# Designing a minibinder for arsenate reductase

The target is arsenate reductase (glutaredoxin) from a Flavobacteriaceae bacterium.

Target sequence: MLIYHNPRCRKSREALDYLNQLNIDLSIILYLSNPLNKKNIIDLLSKLKIKAIDLVRKNELLWKSDYSKKILNEDEVISIIIDNPKLIERPVIEYKETAVIARPIEKLYDFLKNIKP

Starting binder sequence: SPEEERERILRELLRRAEREPERRPDGSLVFRFRKGGNRIRVIFNQDPAGIISREMRIFLYSFFFLQ

Predicted structure:
């Protein structure tokens, strides 16, 4: 089980704490200090079944000030995410070919029910 | 004091993490911890010499001391 984790984010800590109670092996990516490349982002978007714009935290000041009024294609949004990893919505939980954004935490509960122990 | 004990524990966790990383074939580094019977792997895609201690410290503090 893999978590893309922001230690400064309460929702990210809540998801990690929940996963840690399940007695499972966890791999943690600190994606703010360990930047994801283009291939990583494309693969993650495929597992999430979303577009790049749906991975963006639109309430971030950087997004509002610099990008919210622009017309952006998929590749442009991906490039912005790579250059500004703080824009990534968190936490993301990944298992095999599937992933979920655990906001609210109930999405994590549902995700775990759909994968067999 | 409780703050001094937390700082001592945190320093020891950091020392072990920086001494015992596993390097994967793709060049990433893996740091191993245990909490509550679980094995926890923290993965860095590159070798961020000097940067690991700061970001790892923030993670370890949040993971072991915040709820």
């Amino acid at each position: 089980m893999l978590i893309y984790h922001n230690p400064r984010c309460r929702k990210s800590r809540e998801a990690l704490d929940y996963l840690n109670q399940l007695n499972i092996d966890l791999s943690i990516i600190l994606y703010l200090s360990n930047p994801l490349n283009k291939k990583n982002i494309i693969d993650l978007l495929s597992k999430l079944k979303i577009k790049a714009i749906d991975l963006v935290r639109k309430n971030e000041l950087l997004w509002k000030s610099d990008y919210s009024k622009k017309i952006l294609n998929e590749d442009e949004v991906i490039s912005i995410i790579i250059d500004n990893p703080k824009l990534i919505e968190r936490p993301v939980i990944e298992y095999k070919e599937t992933a979920v954004i655990a906001r609210p935490i109930e999405k994590l509960y549902d995700f775990l029910k759909n994968i067999k122990p | 004091s409780p703050e001094e004990e937390r700082e001592r524990i945190l320093r020891e966790l950091l020392r072990r993490a920086e001494r015992e990383p596993e390097r994967r074939p793709d060049g990433s580094l893996v740091f191993r911890f245990r909490k509550g019977g679980n094995r926890i792997r923290v993965i860095f895609n590159q070798d961020p010499a000097g940067i690991i201690s700061r970001e790892m410290r923030i993670f370890l503090y949040s993971f072991f001391f915040l709820q």

Every structure and binding outcome here is a computational prediction, not an experimental measurement.

## Variant 1: p.Arg41Lys and p.Gln46Met

Binder Arg41, in strand 3, pairs its backbone with target Leu26 and Ile28, while loop residue Gln46 grazes target Asn34 and Pro35. With these replacements, predicted binding suffers, so the starting design remains the reference, the best design so far.

Lys41 keeps the pairing, and Met46 makes no lasting contact. Elsewhere, binder Asn38 loses a hydrogen bond to target Asn20, which may contribute to the decline.

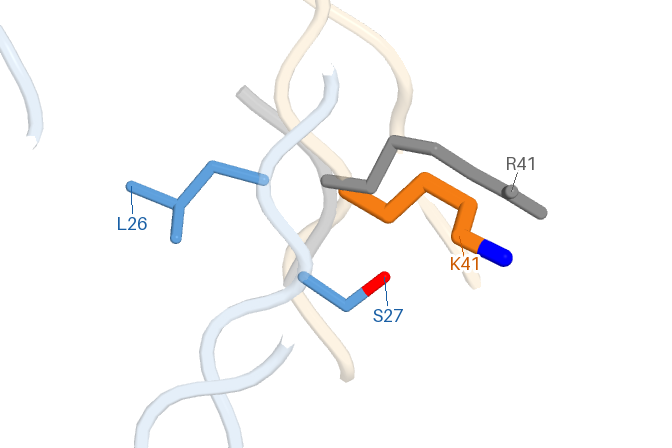
The p.Arg41Lys site, with the old side chain in gray, the new one in orange, and target Leu26 and Ser27 in blue. Throughout, dashed lines are the polar contacts of just the one model drawn; the text follows the consensus of the predictions, so the two can differ.

## Variant 2: p.Glu12Asp and p.Leu66Arg

Binder Glu12, in helix 1, has no stable target contact, and loop residue Leu66 brushes target Arg13. This pair is predicted to outperform the reference, and both replacements carry forward.

Asp12 stays off the interface, while Arg66 lies against target Arg13. Arginines can stack despite their like charges, which might explain the gain, but neither replacement is tested alone.

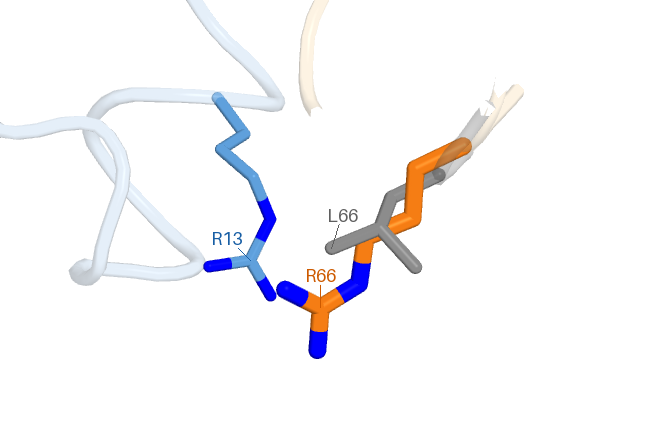
The p.Leu66Arg site with target Arg13.

## Variant 3: p.Ile43Val and p.Asn45Lys

Binder Ile43, in strand 3, rests on target Ser27 and pairs with target Ile28. Its backbone and that of binder loop residue Asn45 hydrogen-bond to target Asn34. After the replacements, predicted affinity is far lower, and the reference stands.

No reliable bound structure emerges, so contacts cannot explain the drop or assign it to either replacement.

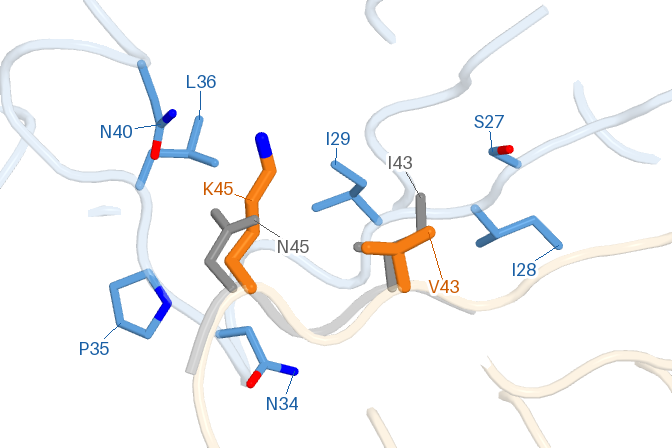
The p.Ile43Val and p.Asn45Lys sites, with target residues including Ser27, Ile28 and Asn34.

## Variant 4: p.Pro21Val and p.Gly36Asp

Binder Pro21 and Gly36 sit in loops, without lasting target contacts. With these replacements, modelled binding improves, and the variant becomes the reference.

Val21 makes no steady contact, Asp36 only grazes target Asn20, and binder Arg39 loses its packing against target Asp25 and its pairing with target Leu26. These contacts do not explain the gain.

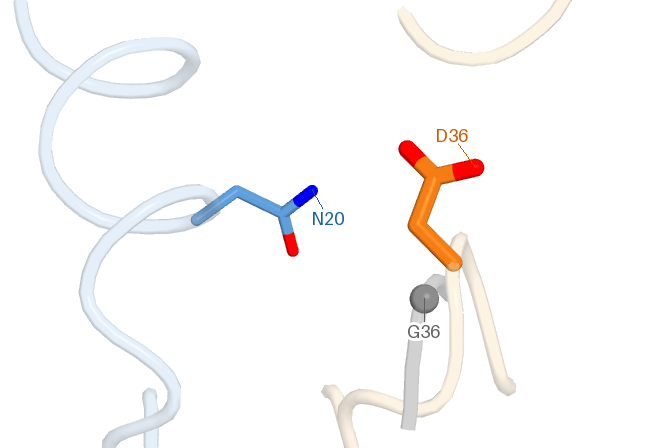
The p.Gly36Asp site with target Asn20.

## Variant 5: p.Phe44Ile and p.Phe63Leu

Binder Phe44, in strand 3, leans on target Asn34, and Phe63, in helix 2, covers target Leu16 and Asn20. The pair is predicted to fall far short of the reference and is dropped.

Ile44 just reaches target Ser33, Leu63 loses contact, and binder Ile40 leaves target Leu26. The smaller side chains may cover this surface less well than the rings, though their separate effects are unknown.

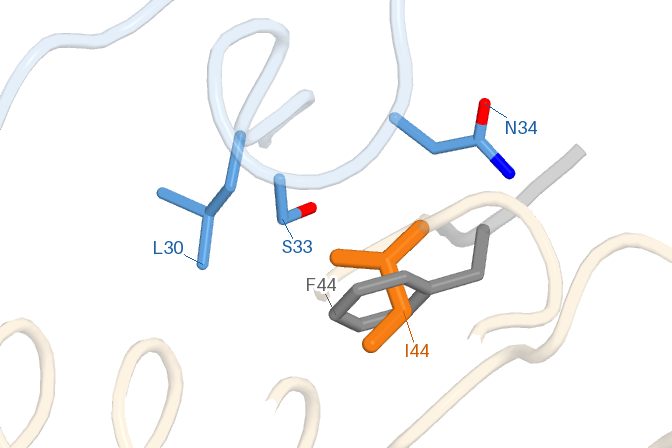
The p.Phe44Ile site with target Leu30, Ser33 and Asn34.

## Variant 6: p.Asn38Leu and p.Arg39His

In binder strand 3, Asn38 hydrogen-bonds to the backbone and side chain of target Asn20, and Arg39 forms a salt bridge with target Asp25. After the replacements, computed affinity is much lower, and neither is kept.

Leu38 touches target Asn20 and Asn23, but its side chain cannot hydrogen-bond. His39 disengages. Since binder Arg41 takes over the salt bridge, the missing hydrogen bonds seem the likelier cost.

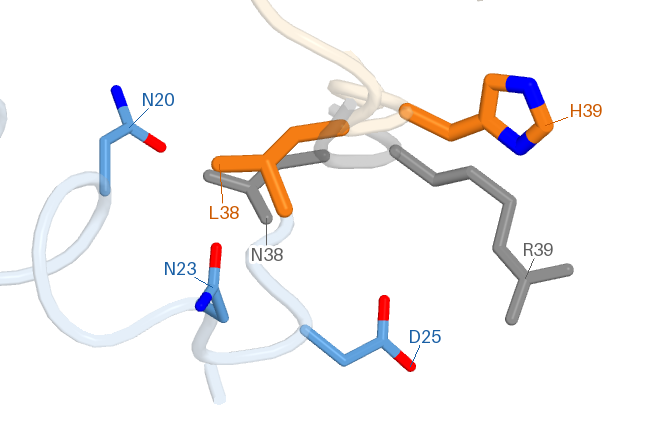
The p.Asn38Leu and p.Arg39His sites with target Asn20, Asn23 and Asp25.

## Variant 7: p.Gln46His and p.Phe63Asn

Binder Gln46 skims target Asn34 and Pro35, while binder Phe63 lies over target Leu16 and Asn20. Here predicted binding suffers greatly, and the reference is unchanged.

His46 grazes target Asn34, and the small, polar Asn63 scarcely reaches the ring's former partners. Binder Asn38 loses its hydrogen bonds to target Asn20, suggesting that the disturbance spreads to the strand.

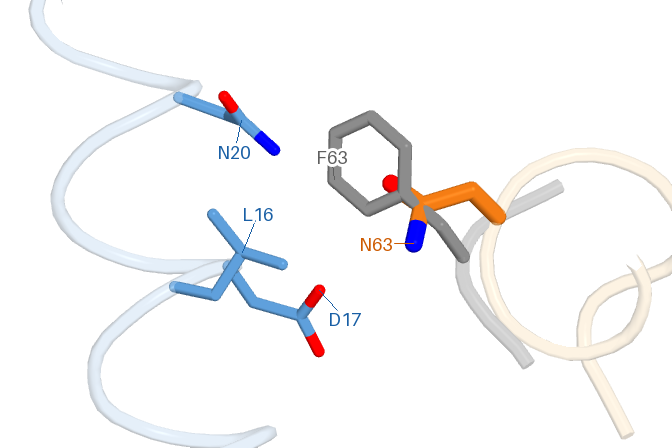
The p.Phe63Asn site with target Leu16, Asp17 and Asn20.

## Variant 8: p.Lys35Ala and p.Phe63Leu

Binder Lys35, in strand 2, brushes target Asn20, and binder Phe63 contacts target Leu16 and Asn20. This set is predicted to underperform the reference by a wide margin and is discarded.

Ala35 loses contact, and Leu63 only skims target Asn20. Binder Asn38 also loses its bond to that side chain, so a looser fit around target Asn20 is a plausible cause.

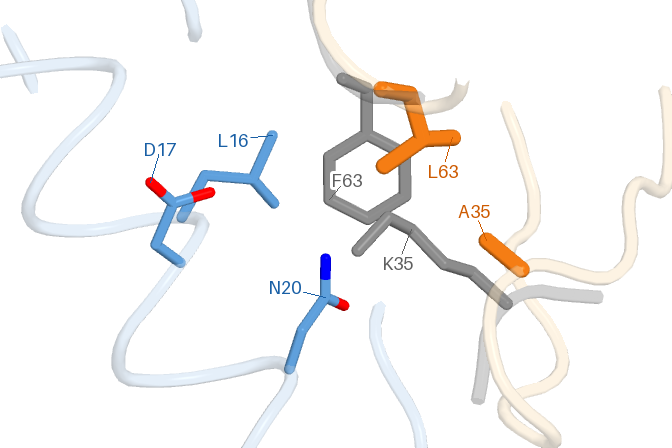
The p.Phe63Leu and p.Lys35Ala sites with target Leu16, Asp17 and Asn20.

## Variant 9: p.Asn38Gln and p.Ile58Met

Binder Asn38 hydrogen-bonds to target Asn20, and Ile58, in helix 2, sits against target Pro7 and Arg8. After these replacements, expected affinity is lower, so the reference stays.

The longer Gln38 touches target Asn20 and Asn23 but bonds to the backbone of target Leu22 instead. Met58 makes only glancing contact, and binder Glu55 loses its salt bridge to target Arg8. Similar chemistry apparently cannot make up for altered length and shape.

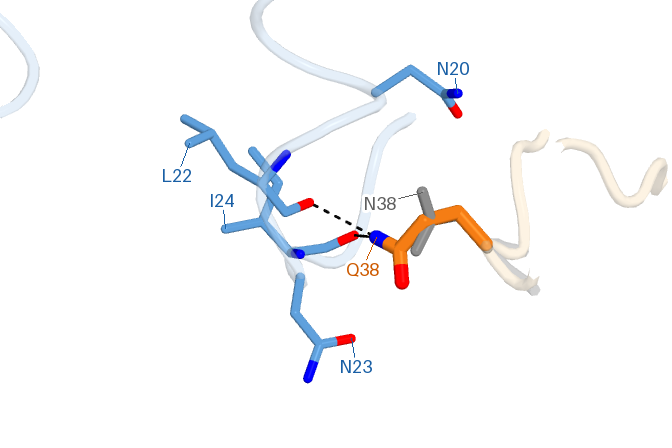
The p.Asn38Gln site with target Asn20, Leu22, Asn23 and Ile24.

## Variant 10: p.Arg39Pro and p.Phe44Tyr

In binder strand 3, Arg39 forms a salt bridge with target Asp25, and Phe44 rests on target Asn34. With these replacements, predicted binding improves, and both enter the reference.

Tyr44 keeps the ring contact and adds a hydrogen bond to target Ser33. Pro39 grazes target Ile24 and Leu26, while binder Arg41 picks up target Asp25. The gain may come from adding a polar contact while retaining a salt bridge.

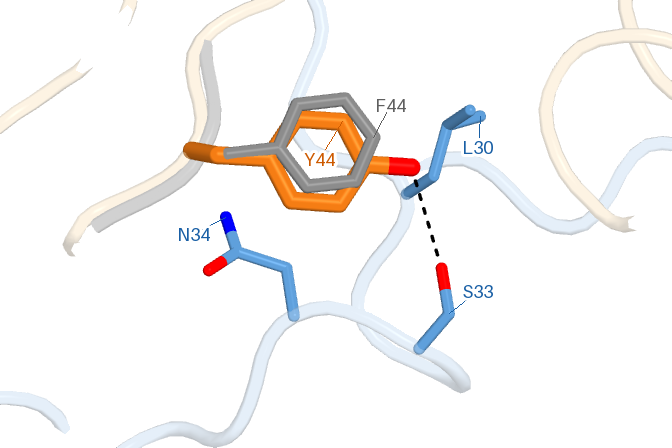
The p.Phe44Tyr site with target Leu30, Ser33 and Asn34.

## Variant 11: p.Val42Ile and p.Asn45Ser

Binder Val42, in strand 3, meets target Leu30, and the backbone of binder Asn45 bonds to target Asn34. The pair is predicted to underperform the reference and is not retained.

Both contacts survive, and Ser45 adds a hydrogen bond to target Asn34. The contacts leave this decline unexplained.

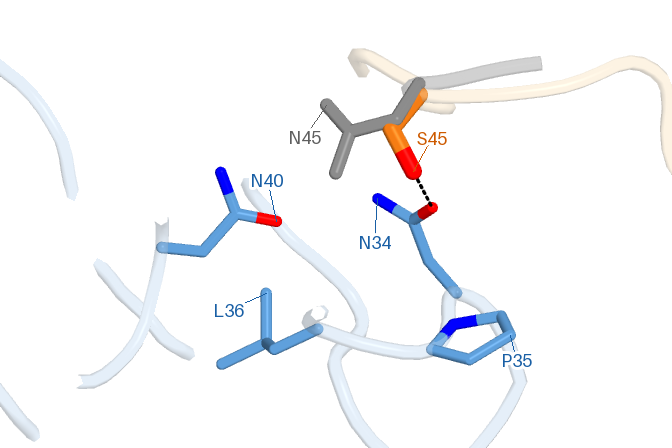
The p.Asn45Ser site with target Asn34, Pro35, Leu36 and Asn40.

## Variant 12: p.Phe63His and p.Arg66Ile

Binder Phe63 covers target Leu16 and Asn20, and binder Arg66 lies along target Arg13. After the replacements, modelled affinity is far lower, and the reference holds.

His63 keeps the same partners, but Ile66 disengages, and binder Ser62 loses its hydrogen bond to the backbone of target Pro7. A more polar ring against leucine, combined with lost packing nearby, may be responsible.

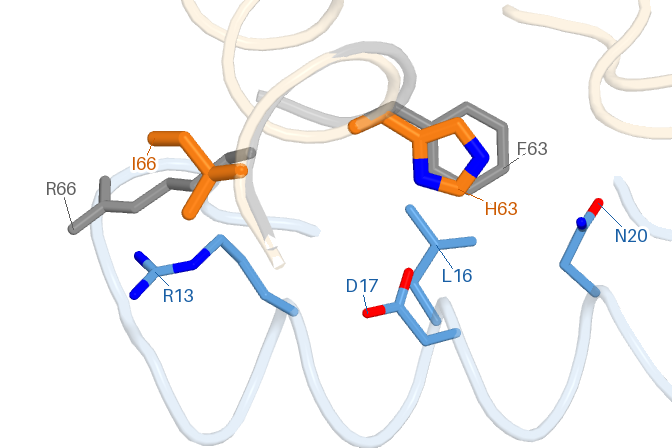
The p.Phe63His and p.Arg66Ile sites with target Arg13, Leu16, Asp17 and Asn20.

## Variant 13: p.Asp36His and p.Val42Glu

Binder Asp36 lightly touches target Asn20, and binder Val42 sits against target Leu30. With this pair, computed binding suffers heavily, and neither replacement is kept.

His36 loses contact, while Glu42 still meets target Leu30. Holding a carboxylate against a hydrophobic side chain probably costs it favorable contact with water. Neighboring binder Ile40 and Ile43 also lose some packing.

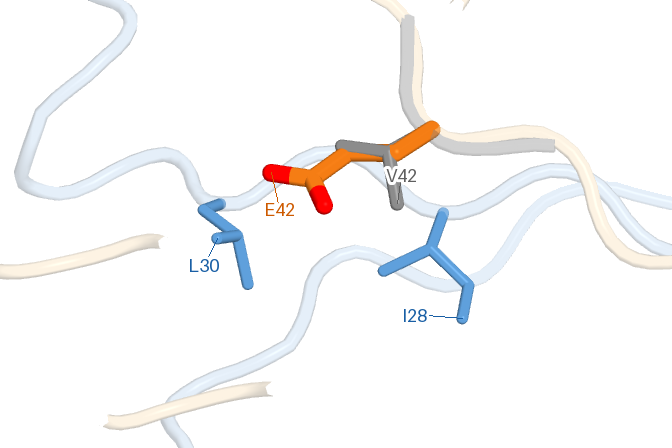
The p.Val42Glu site with target Ile28 and Leu30.

## Variant 14: p.Arg41Asn and p.Ile51Pro

Besides pairing its backbone, binder Arg41 now forms a salt bridge with target Asp25 and a hydrogen bond with target Ser27. Binder Ile51, in helix 2, grazes target Ser33. The variant is predicted to trail far behind the reference and is set aside.

Asn41 keeps the pairing and hydrogen-bonds to both side chains but, being neutral, forms no salt bridge. Pro51 loses contact and may distort its helix. Either change could account for the drop.

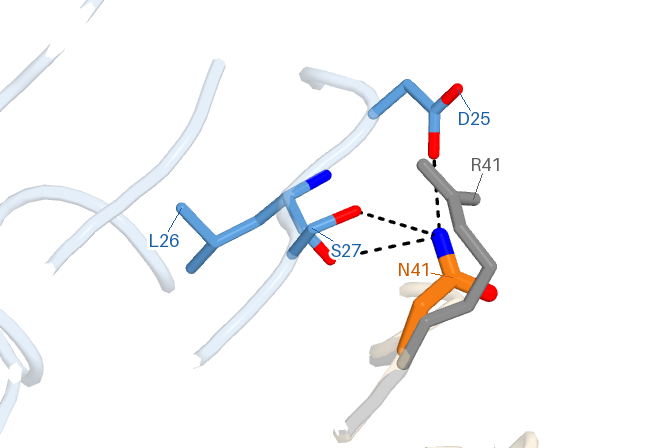
The p.Arg41Asn site with target Asp25, Leu26 and Ser27.

## Variant 15: p.Asn38Trp and p.Arg66Gln

Binder Asn38 hydrogen-bonds to target Asn20, and binder Arg66 rests on target Arg13. After these replacements, predicted affinity is lower, leaving the reference in place.

The bulky Trp38 engages target Asn23 instead, and Gln66 hardly reaches target Arg13. As in the other variants at binder position 38, losing the bonds to target Asn20 is a likely contributor.

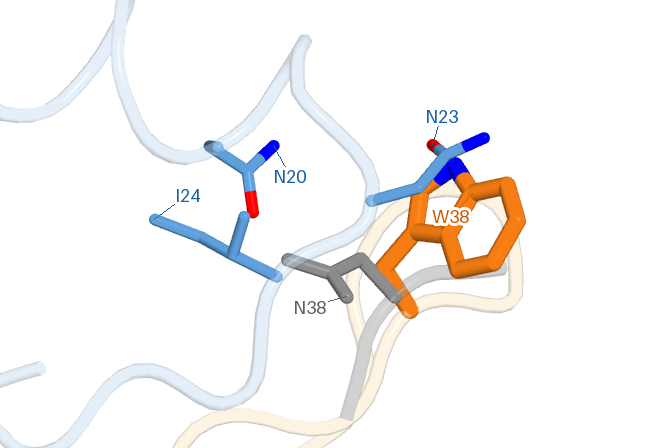
The p.Asn38Trp site with target Asn20, Asn23 and Ile24.

## Variant 16: p.Arg41Lys and p.Phe63Val

Binder Arg41 engages target Asp25 through Ile28, and binder Phe63 covers target Leu16 and Asn20. With this pair, predicted binding is essentially unaffected, and the reference is retained.

Lys41 preserves the salt bridge to target Asp25, though not the pairing with target Leu26. Val63 makes no lasting contact. The ring is therefore dispensable in this combination, and the contacts do not explain why the other Phe63 variants fare so differently.

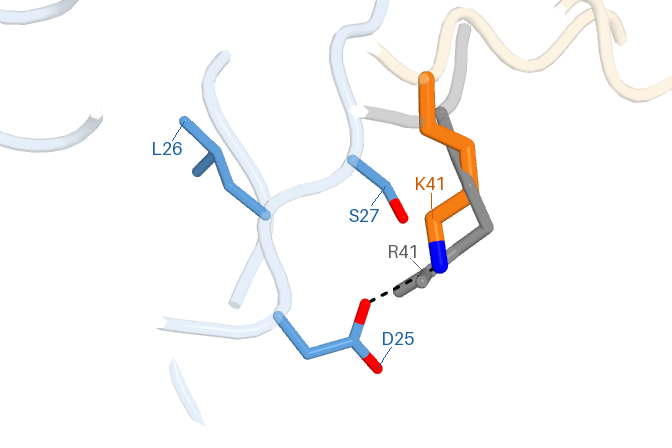
The p.Arg41Lys site with target Asp25, Leu26 and Ser27.

## Variant 17: p.Ser62Ala and p.Arg66Leu

Binder Ser62, in helix 2, hydrogen-bonds to the backbone of target Pro7, and binder Arg66 contacts target Arg13. The pair is predicted to roughly match the reference and is not adopted.

Ala62 only brushes target Pro7 and Arg13, while Leu66 lies against that arginine without a like charge. Relief of repulsion may offset the lost hydrogen bond, or both effects may be small.

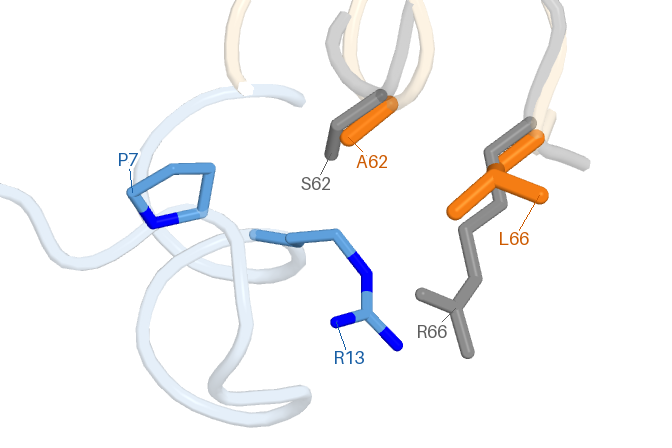
The p.Ser62Ala and p.Arg66Leu sites with target Pro7 and Arg13.

## The resulting design

Variant 10 is the best design overall, with predicted binding far better than that of the start. It carries p.Glu12Asp, p.Pro21Val, p.Gly36Asp, p.Arg39Pro, p.Phe44Tyr and p.Leu66Arg, and its interface is modelled with confidence.

Final binder sequence: SPEEERERILRDLLRRAEREVERRPDGSLVFRFRKDGNPIRVIYNQDPAGIISREMRIFLYSFFFRQ

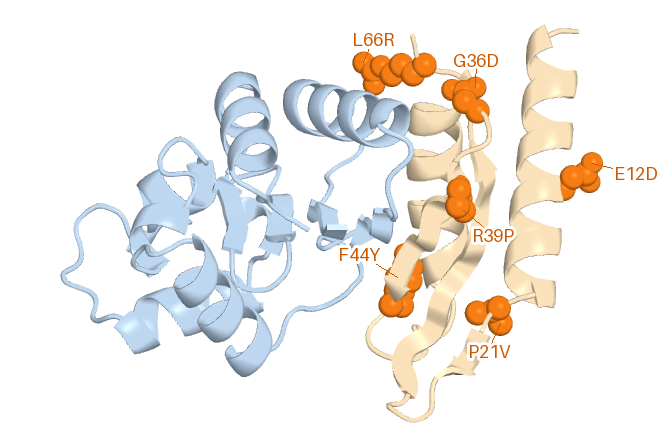
The whole final complex, with the target in pale blue, the binder in pale orange, and side chains that differ from the start as orange spheres.

## What this target wants from a binder

The predictions favor a binder strand whose backbone, at positions 41 and 43, pairs with target Leu26 and Ile28. Hydrophobic binder residues Ile40, Val42 and Phe59 together cover target Leu16, Leu26, Ile28 and Leu30. From helix 2, binder Ile58 and Glu55 meet target Arg8 with packing and an opposite charge.

Because the replacements come in pairs, preferences at single positions are inferences. The favored binder has a short amide at 38 to bond with target Asn20, a positive side chain at 41 for target Asp25, and tyrosine at 44 for target Ser33 and Asn34. It also retains Ile43 and Asn45. Phenylalanine is the safer choice at binder position 63, although valine is tolerated alongside Lys41. Binder position 66 can contact target Arg13 through arginine or, alongside Ala62, leucine.

The predictions argue against a negative charge at binder position 42, longer or nonpolar side chains at 38, polar ones at 63, and a neutral residue at 41 combined with proline at 51. Even conservative replacements across binder positions 42 to 45 call for caution, since they can lower predicted affinity with the contacts apparently intact.